# Designing a nanobody against a RelE/ParE family toxin

The target is a type II toxin-antitoxin system RelE/ParE family toxin.

Target sequence: MDGGRYSIEIEPEVRLWLENIPAHHYKQVERIADLLAEQPTTLDEPHSRHLGGKLRELRFRLGDAHQRITYWLAPGRRVVLLTVFRKTRMREQAEVDRAHAAQRWCEAEHEAAAGHDLYSRDLKENR

Starting nanobody, numbered sequentially along the chain: QVQLQESGGGLVQPGGSLRLSCAASGTIVRNAVLGWYRQAPGKERELVASIYPRDRTYYAESVEGRFTISRDNVKNTLYLQMNSLKPEDTAMYYCRDDVFQSWGQGTQVTVSS

In silico complex, binder last:
């Protein structure tokens, strides 16, 4: 069974990043996160890529920036957004390693959903 | 903008200790997601330790139990206490604000054998 919409939870890194981007970029990220929440198990290229283990990567552009948000599908119908980075050239392995560490921490904490923030920023003019 | 400046590196014998500092501006260390990374010659840069709001920490397996990441919110400074140093810890060490992807210039740590 497909299941319905998953909830979106965010790690502190992603929350801080979302709080610091312009409102129009936030709206773009929100639309993409909503797509992921509605199609968590079936979302695939070009919007998502597997990074090994339980780790996945959401892919999108914000202006000229090629953005990545890593995530995993956690028990209890949750999408947990883990890390965020701007894709540049070849040296992304440290970002993948960092995301794996975040994913493993979340999984090891058992009740990580209870400790994660749910995030919805009111769209007001800022930055 | 975020600016980061590392200090405290140097030459030390195996088993010795060093404390690295990272003075930050343009970001508030209390609320930041910060990390220490290192790069040995010919190798890729790797994550060593991270600190999150409310003092959640992560350590690479190779340094767990020997290194401690911490911060001073008054001085707006990140620290890495390195104990029981081994030759394989020899590397350039960098601090980074993971949200803004801002790097410091690095400080060299050399463990002499």
């Amino acid at each position: 069974m497909d299941g319905g919409r998953y909830s979106i939870e965010i790690e502190p890194e992603v929350r801080l990043w979302l709080e610091n981007i312009p409102a129009h970029h936030y709206k773009q990220v929100e639309r993409i996160a909503d797509l992921l929440a509605e199609q968590p198990t079936t979302l695939d290229e070009p919007h998502s890529r597997h990074l090994g283990g339980k780790l996945r990567e959401l892919r999108f552009r914000l202006g000229d920036a090629h953005q990545r948000i890593t995530y995993w599908l956690a028990p209890g119908r949750r999408v947990v957004l883990l890390t965020v980075f701007r894709k540049t050239r070849m040296r992304e392995q440290a970002e993948v390693d960092r995301a794996h560490a975040a994913q493993r921490w979340c999984e090891a904490e058992h009740e990580a959903a209870a400790g994660h923030d749910l995030y919805s920023r009111d769209l007001k003019e800022n930055r | 903008q975020v600016q980061l400046q590392e200090s405290g590196g140097g030459l030390v014998q195996p088993g010795g200790s060093l404390r690295l500092s990272c003075a930050a501006s343009g970001t508030i260390v209390r609320n930041a997601v910060l990390g220490w990374y290192r790069q040995a010659p010919g190798k890729e840069r790797e994550l060593v330790a991270s600190i999150y709001p409310r003092d959640r920490t992560y350590y690479a397996e190779s340094v767990e139990g020997r290194f401690t990441i911490s911060r001073d919110n008054v001085k707006n400074t990140l620290y890495l206490q390195m104990n029981s140093l081994k030759p394989e810890d020899t590397a350039m060490y960098y601090c980074r604000d993971d949200v803004f992807q801002s790097w410091g210039q690095g400080t060299q740590v050399t463990v002499s054998s």

However plausible they look, all structures and binding effects here are computed predictions, not measurements.

## CDR3 and the target's charged surface

Q: The first step combines D98I and Q101I in CDR3. Binder D98 forms a salt bridge with target R98 but lies near the like-charged E13. Binder Q101 rests on target F85 and R86, hydrogen bonding to the R86 backbone. Does this variant bind better or worse than the starting baseline?

A: Much worse, by prediction, and no reliable complex emerges. Isoleucine can form neither polar link, though the two changes cannot be judged separately.

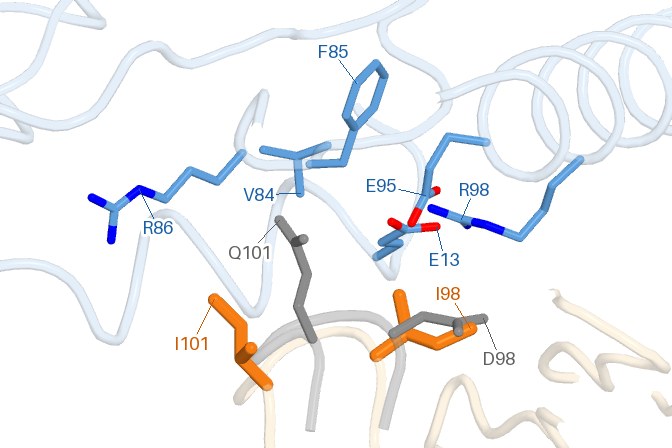
D98I and Q101I near target E13, F85, R86 and R98, with old side chains gray, new ones orange and target residues blue. The close-ups each come from a single predicted structure, whose polar contacts are dashed; the text goes by what most predictions agree on, which may be fewer bonds.

Q: Q101Y alone replaces the glutamine that meets target F85 and R86. Is binding worse or better?

A: It is predicted to be far worse, with no dependable placement of the binder. A rigid ring may not fit where the slender glutamine reaches the target's backbone.

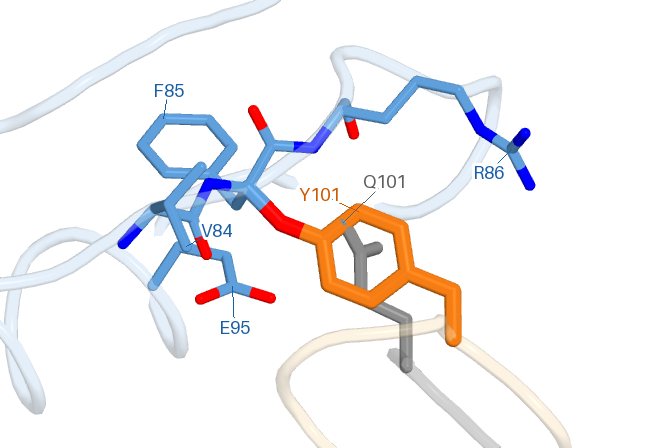
Q101Y beside target V84, F85, R86 and E95.

Q: Binder R56, in CDR2, pairs with target E11 and lies against W105. Binder R96, in CDR3, pairs with target E95 and sits near R98. What happens with R56N and R96K?

A: Predicted binding gets much weaker, and the binding mode is uncertain. Lysine keeps its charge while asparagine loses both charge and reach, so R56N is the likelier cause.

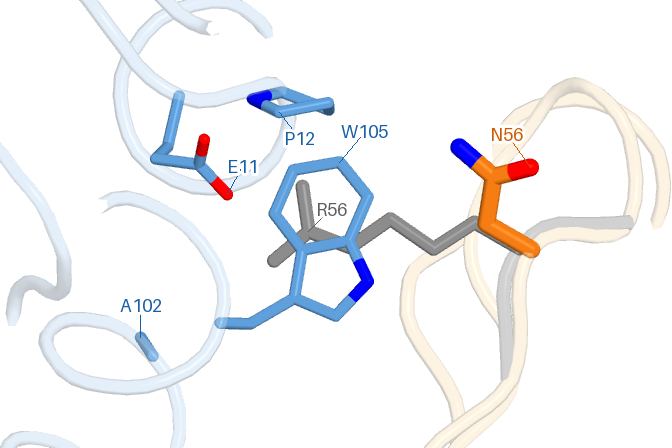
R56N near target E11, P12 and W105, with the variant laid onto the earlier design's pose.

## CDR1 and CDR2 at the margins

Q: Neither I28 in CDR1 nor R54 in CDR2 steadily touches the target. Would I28S with R54N leave binding unaffected?

A: No, binding is predicted to rise, and this becomes the baseline. Neither new residue makes a steady contact, and binder P53 loses touch with target P12, so the contacts do not explain the gain.

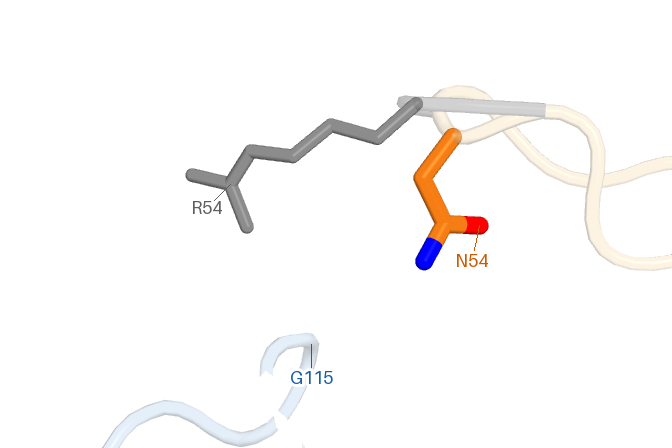
R54N with target G115.

## The loops facing target E13, N20 and R98

Q: The next step pairs D98S with F100D. Binder D98 holds the salt bridge to target R98, and F100 leans on target N20. Does the variant bind better or worse than the baseline?

A: Far worse in the prediction, and the binder shifts position. S98 touches only target E13, and D100 makes no steady contact. New contacts elsewhere, including a hydrogen bond from binder Q101 to target Q67, apparently cannot replace the lost bridge and ring.

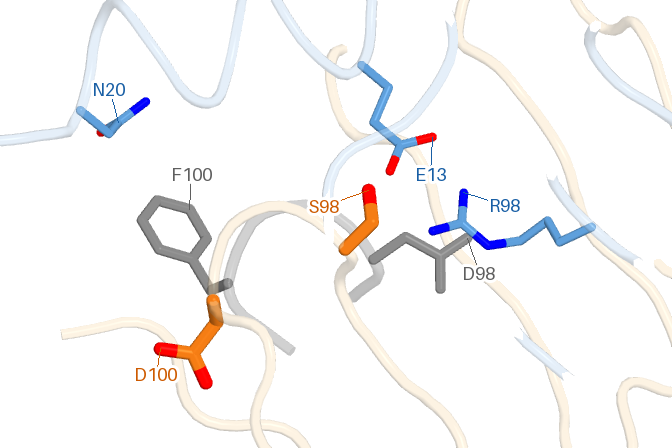
D98S and F100D near target E13, N20 and R98.

Q: Binder V99 nestles against target E13, L16 and W17, next to D98 and its bridge to target R98. Is binding worse or better with D98Q and V99M?

A: Much worse, as modelled, with no trustworthy docking. Glutamine gives up the charge and methionine may crowd the helix, so either could be responsible.

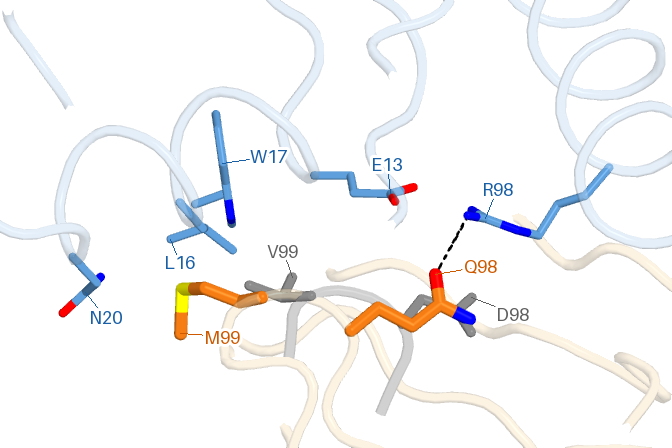
D98Q and V99M near target E13, L16, W17, N20 and R98.

Q: Binder V33, in CDR1, touches target E13. What happens with V33P?

A: Computed binding falls sharply, and the model cannot settle on a complex. Proline restricts the backbone and removes its amide hydrogen, which may distort the base of the loop.

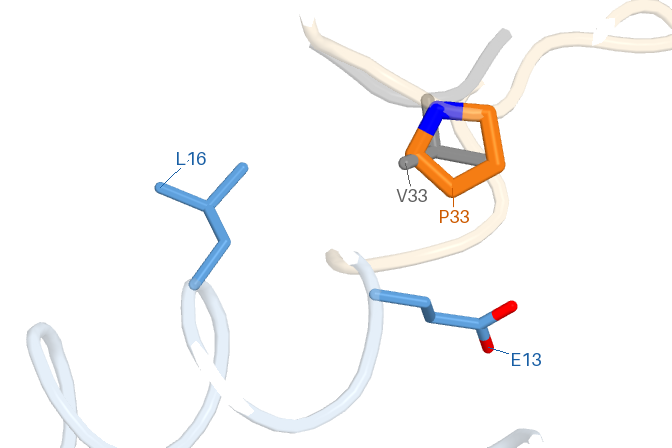
V33P beside target E13 and L16.

Q: Binder D98 still sits between an attractive target R98 and a repulsive E13. Would D98Y leave binding unaffected?

A: No, predicted binding rises, and D98Y joins the baseline. The tyrosine lies against both residues. Binder Y37 gains a hydrogen bond to target E95, P53 regains P12, and V99 trades E13 and W17 for N20, while Q101 leaves F85. A broad neutral ring probably suits this spot because it covers both charged side chains without repelling either.

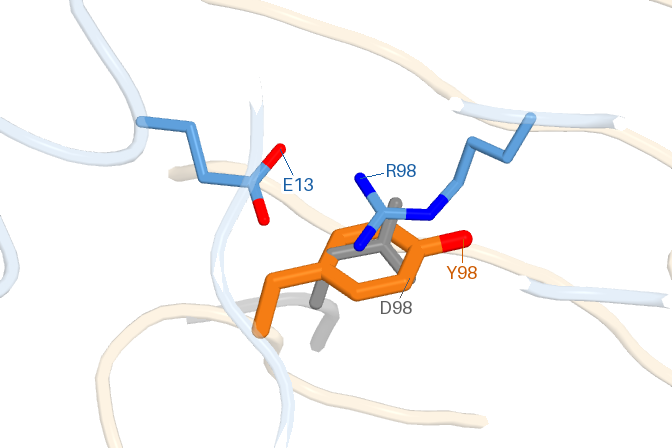
D98Y with target E13 and R98.

Q: Binder Y52, in CDR2, now hydrogen bonds to target R98, and F100 still meets N20. Does a variant with Y52E and F100T bind better or worse?

A: Far worse, by prediction, with no reliable pose. Glutamate might pair with arginine, but it also brings negative charge toward E13. Two aromatic surfaces disappear together, so the cause is unresolved.

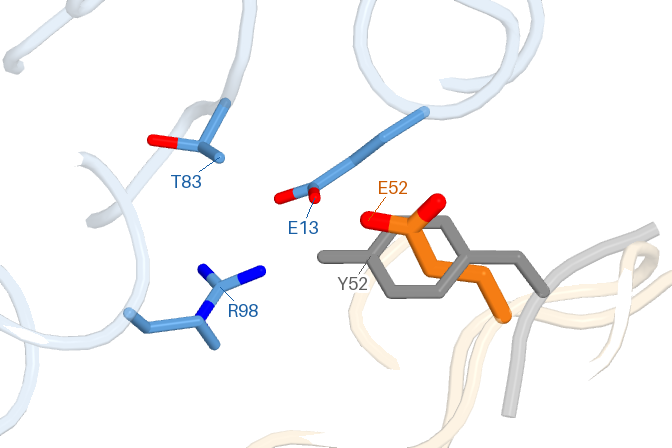
Y52E near target E13, T83 and R98.

Q: Y52Q and P53F replace the tyrosine bonded to target R98 and the proline resting on target P12. Is binding worse or better?

A: Much worse in the model, which again finds no convincing complex. Both variants lacking Y52 fare badly, hinting that it matters, but swapping proline for phenylalanine could also reshape CDR2.

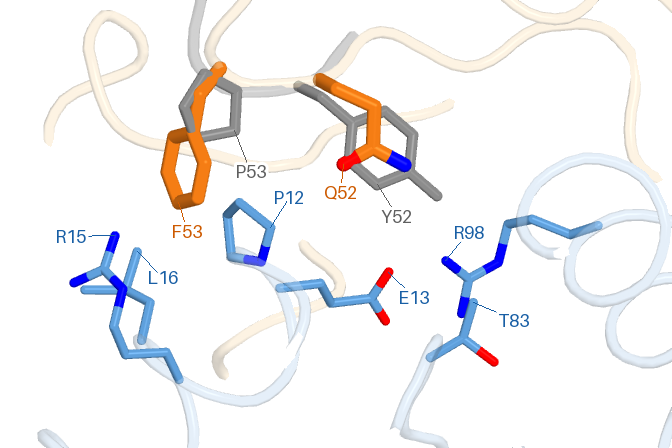
Y52Q and P53F near target P12, E13, L16 and R98.

Q: Binder Y98 spans target E13 and R98. What happens with Y98E?

A: Predicted binding gets far weaker. Glutamate restores a salt bridge to target R98 but loses the E13 contact, and binder Y37 lets go of target A94 and E95. The bridge seems worth less than the ring's fit, especially with another acid nearby.

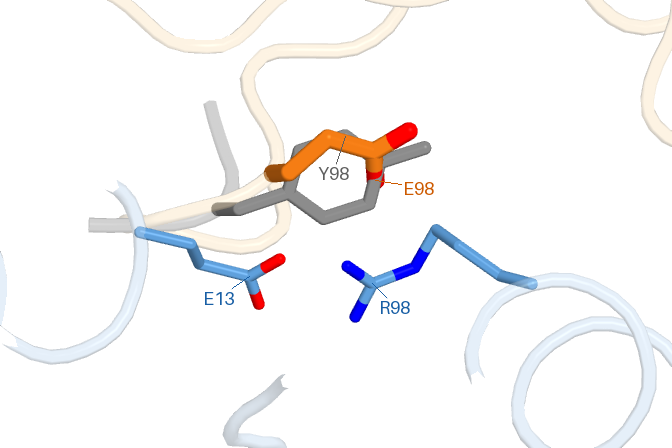
Y98E with target E13 and R98.

Q: Binder S50, in CDR2, only grazes target R98, while V99 sits against L16 and N20. Would S50F with V99T leave binding unaffected?

A: No, binding is expected to drop. F50 reaches target R98, A101 and W105, and T99 keeps valine's partners, but binder R56 loses its bridge to E11. The ring may displace its neighbours, or threonine's hydroxyl may suit L16 poorly. More contact need not mean a better design.

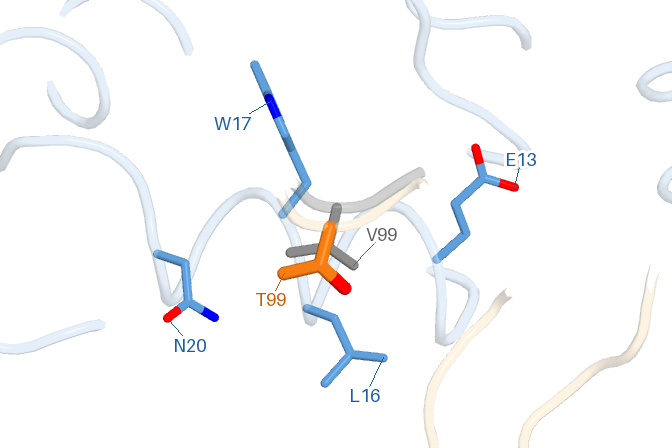
V99T near target E13, L16, W17 and N20.

Q: Y98L puts an aliphatic side chain in place of the ring between target E13 and R98. Does it bind better or worse than the baseline?

A: Far worse, as computed. Leucine touches target R98 but not E13, and binder Y37 and P53 lose their contacts with A94 and P12. Hydrophobicity alone seems insufficient without tyrosine's reach or polar tip.

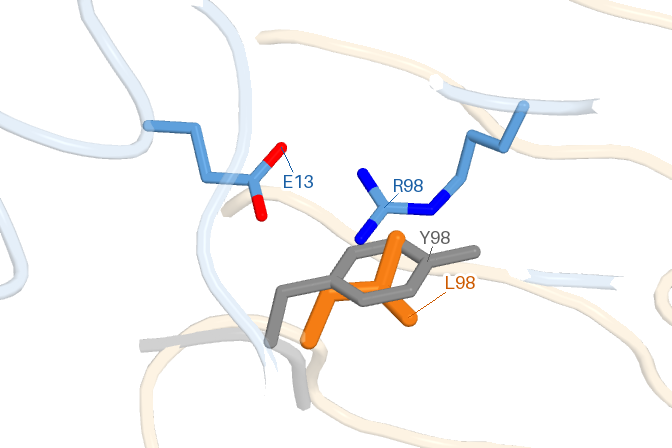
Y98L with target E13 and R98.

## Around target E95, R98 and A101

Q: Binder Y58, in CDR2, touches target A101. Binder R96 pairs with target E95 but lies near the like-charged R98. Is binding worse or better with Y58Q and R96K?

A: Better, by prediction, and both changes enter the baseline. Q58 still touches A101, and K96 keeps the salt bridge without the close approach to target R98. Reduced repulsion is a plausible reason, although Q58 may contribute. The result also supports suspecting R56N in the earlier pair with R96K.

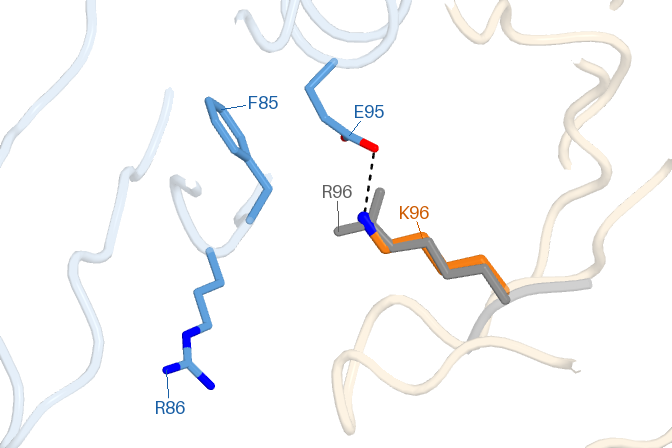
R96K near target F85, R86 and E95.

Q: Binder Y98 continues to cover target E13 and R98. What happens with Y98N?

A: Predicted binding gets weaker. Asparagine touches both residues and adds a hydrogen bond to target R98, while binder P53 loses P12. Keeping both partners may explain why the drop is milder than with glutamate or leucine, but the small amide offers less surface than the ring.

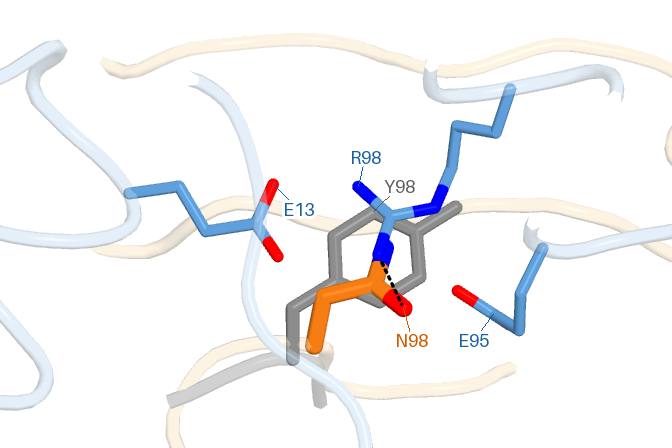
Y98N near target E13, E95 and R98.

## The contacts with target E11 and E13

Q: This step combines R56G with Y98N. Binder R56 engages target E11 and W105, and Y98 engages target E13 and R98. Would binding be unaffected?

A: No, it is predicted to drop steeply. G56 makes no steady contact, and N98 keeps its hydrogen bond to target R98 but misses E13. Because Y98N alone costs less, the extra loss points to R56G, which removes a long charged side chain and may loosen the loop.

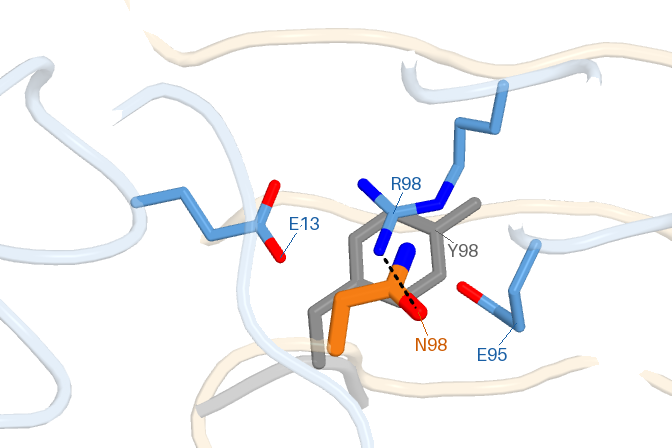
Y98N with target E13, E95 and R98.

Q: V33L enlarges the CDR1 residue that touches target E13. Does this variant bind better or worse than the baseline?

A: Neither; predicted binding is about the same, and the baseline keeps valine. Leucine still touches E13, though the binder's P53 contact with P12 and R56 bridge to E11 are lost. The position seems to accept a little more bulk if the backbone stays unconstrained.

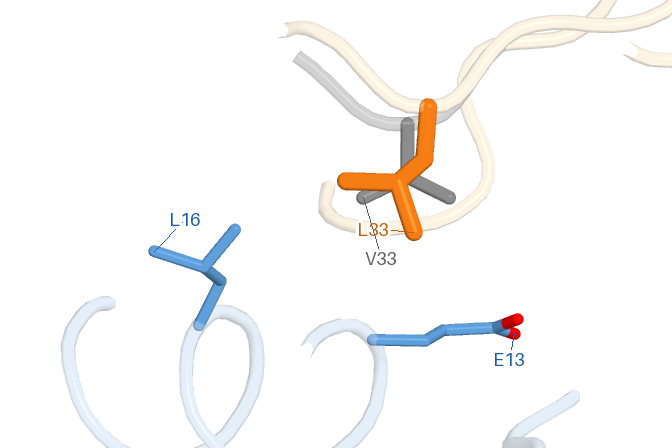
V33L beside target E13 and L16.

## The whole interface

The best design carries I28S, R54N, Y58Q, R96K and D98Y. It is predicted to bind far better than the starting nanobody, with a confidently modelled interface.

Final sequence: QVQLQESGGGLVQPGGSLRLSCAASGTSVRNAVLGWYRQAPGKERELVASIYPNDRTQYAESVEGRFTISRDNVKNTLYLQMNSLKPEDTAMYYCKDYVFQSWGQGTQVTVSS

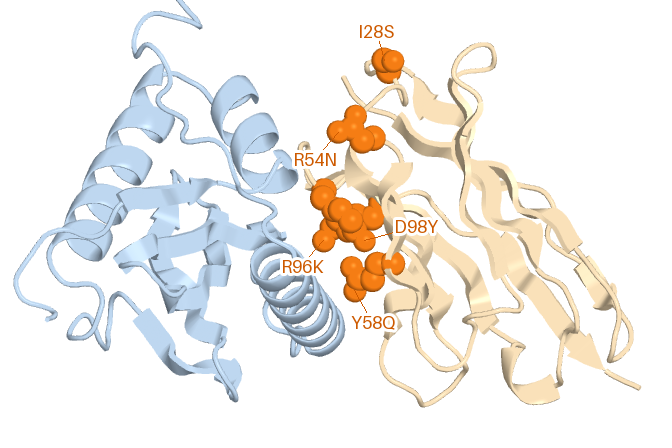
The final complex, with the target pale blue, the binder pale orange and side chains that differ from the start as orange spheres.

## What this target wants from a binder

The predictions favor a binder that covers two helical patches, one running from target P12 to N20 and the other from A94 to W105. The clearest preference is for tyrosine at binder position 98, spanning the opposite charges of target E13 and R98. Acidic, aliphatic and small amide side chains all fare less well there.

Around it, the predictions favor positive charges facing the target's glutamates: binder K96 for E95, and a long R56 that reaches both E11 and W105. Binder Y52 and framework Y37 supply hydrogen bonds to target R98 and E95, and framework L47 rests on R98. Compact V99 and aromatic F100 cover the patch at target L16 and N20, although changes at 52, 99 and 100 are only seen in pairs. Glutamine suits binder position 101, where it finally bonds to target Q67, and suffices at 58 against target A101. Position 33 accepts valine or leucine against E13.

The predictions argue against proline at binder position 33, tyrosine at 101, a short side chain at 56, and an acid near target E13. They also caution against choosing a change merely because it adds a salt bridge, a hydrogen bond or more contact.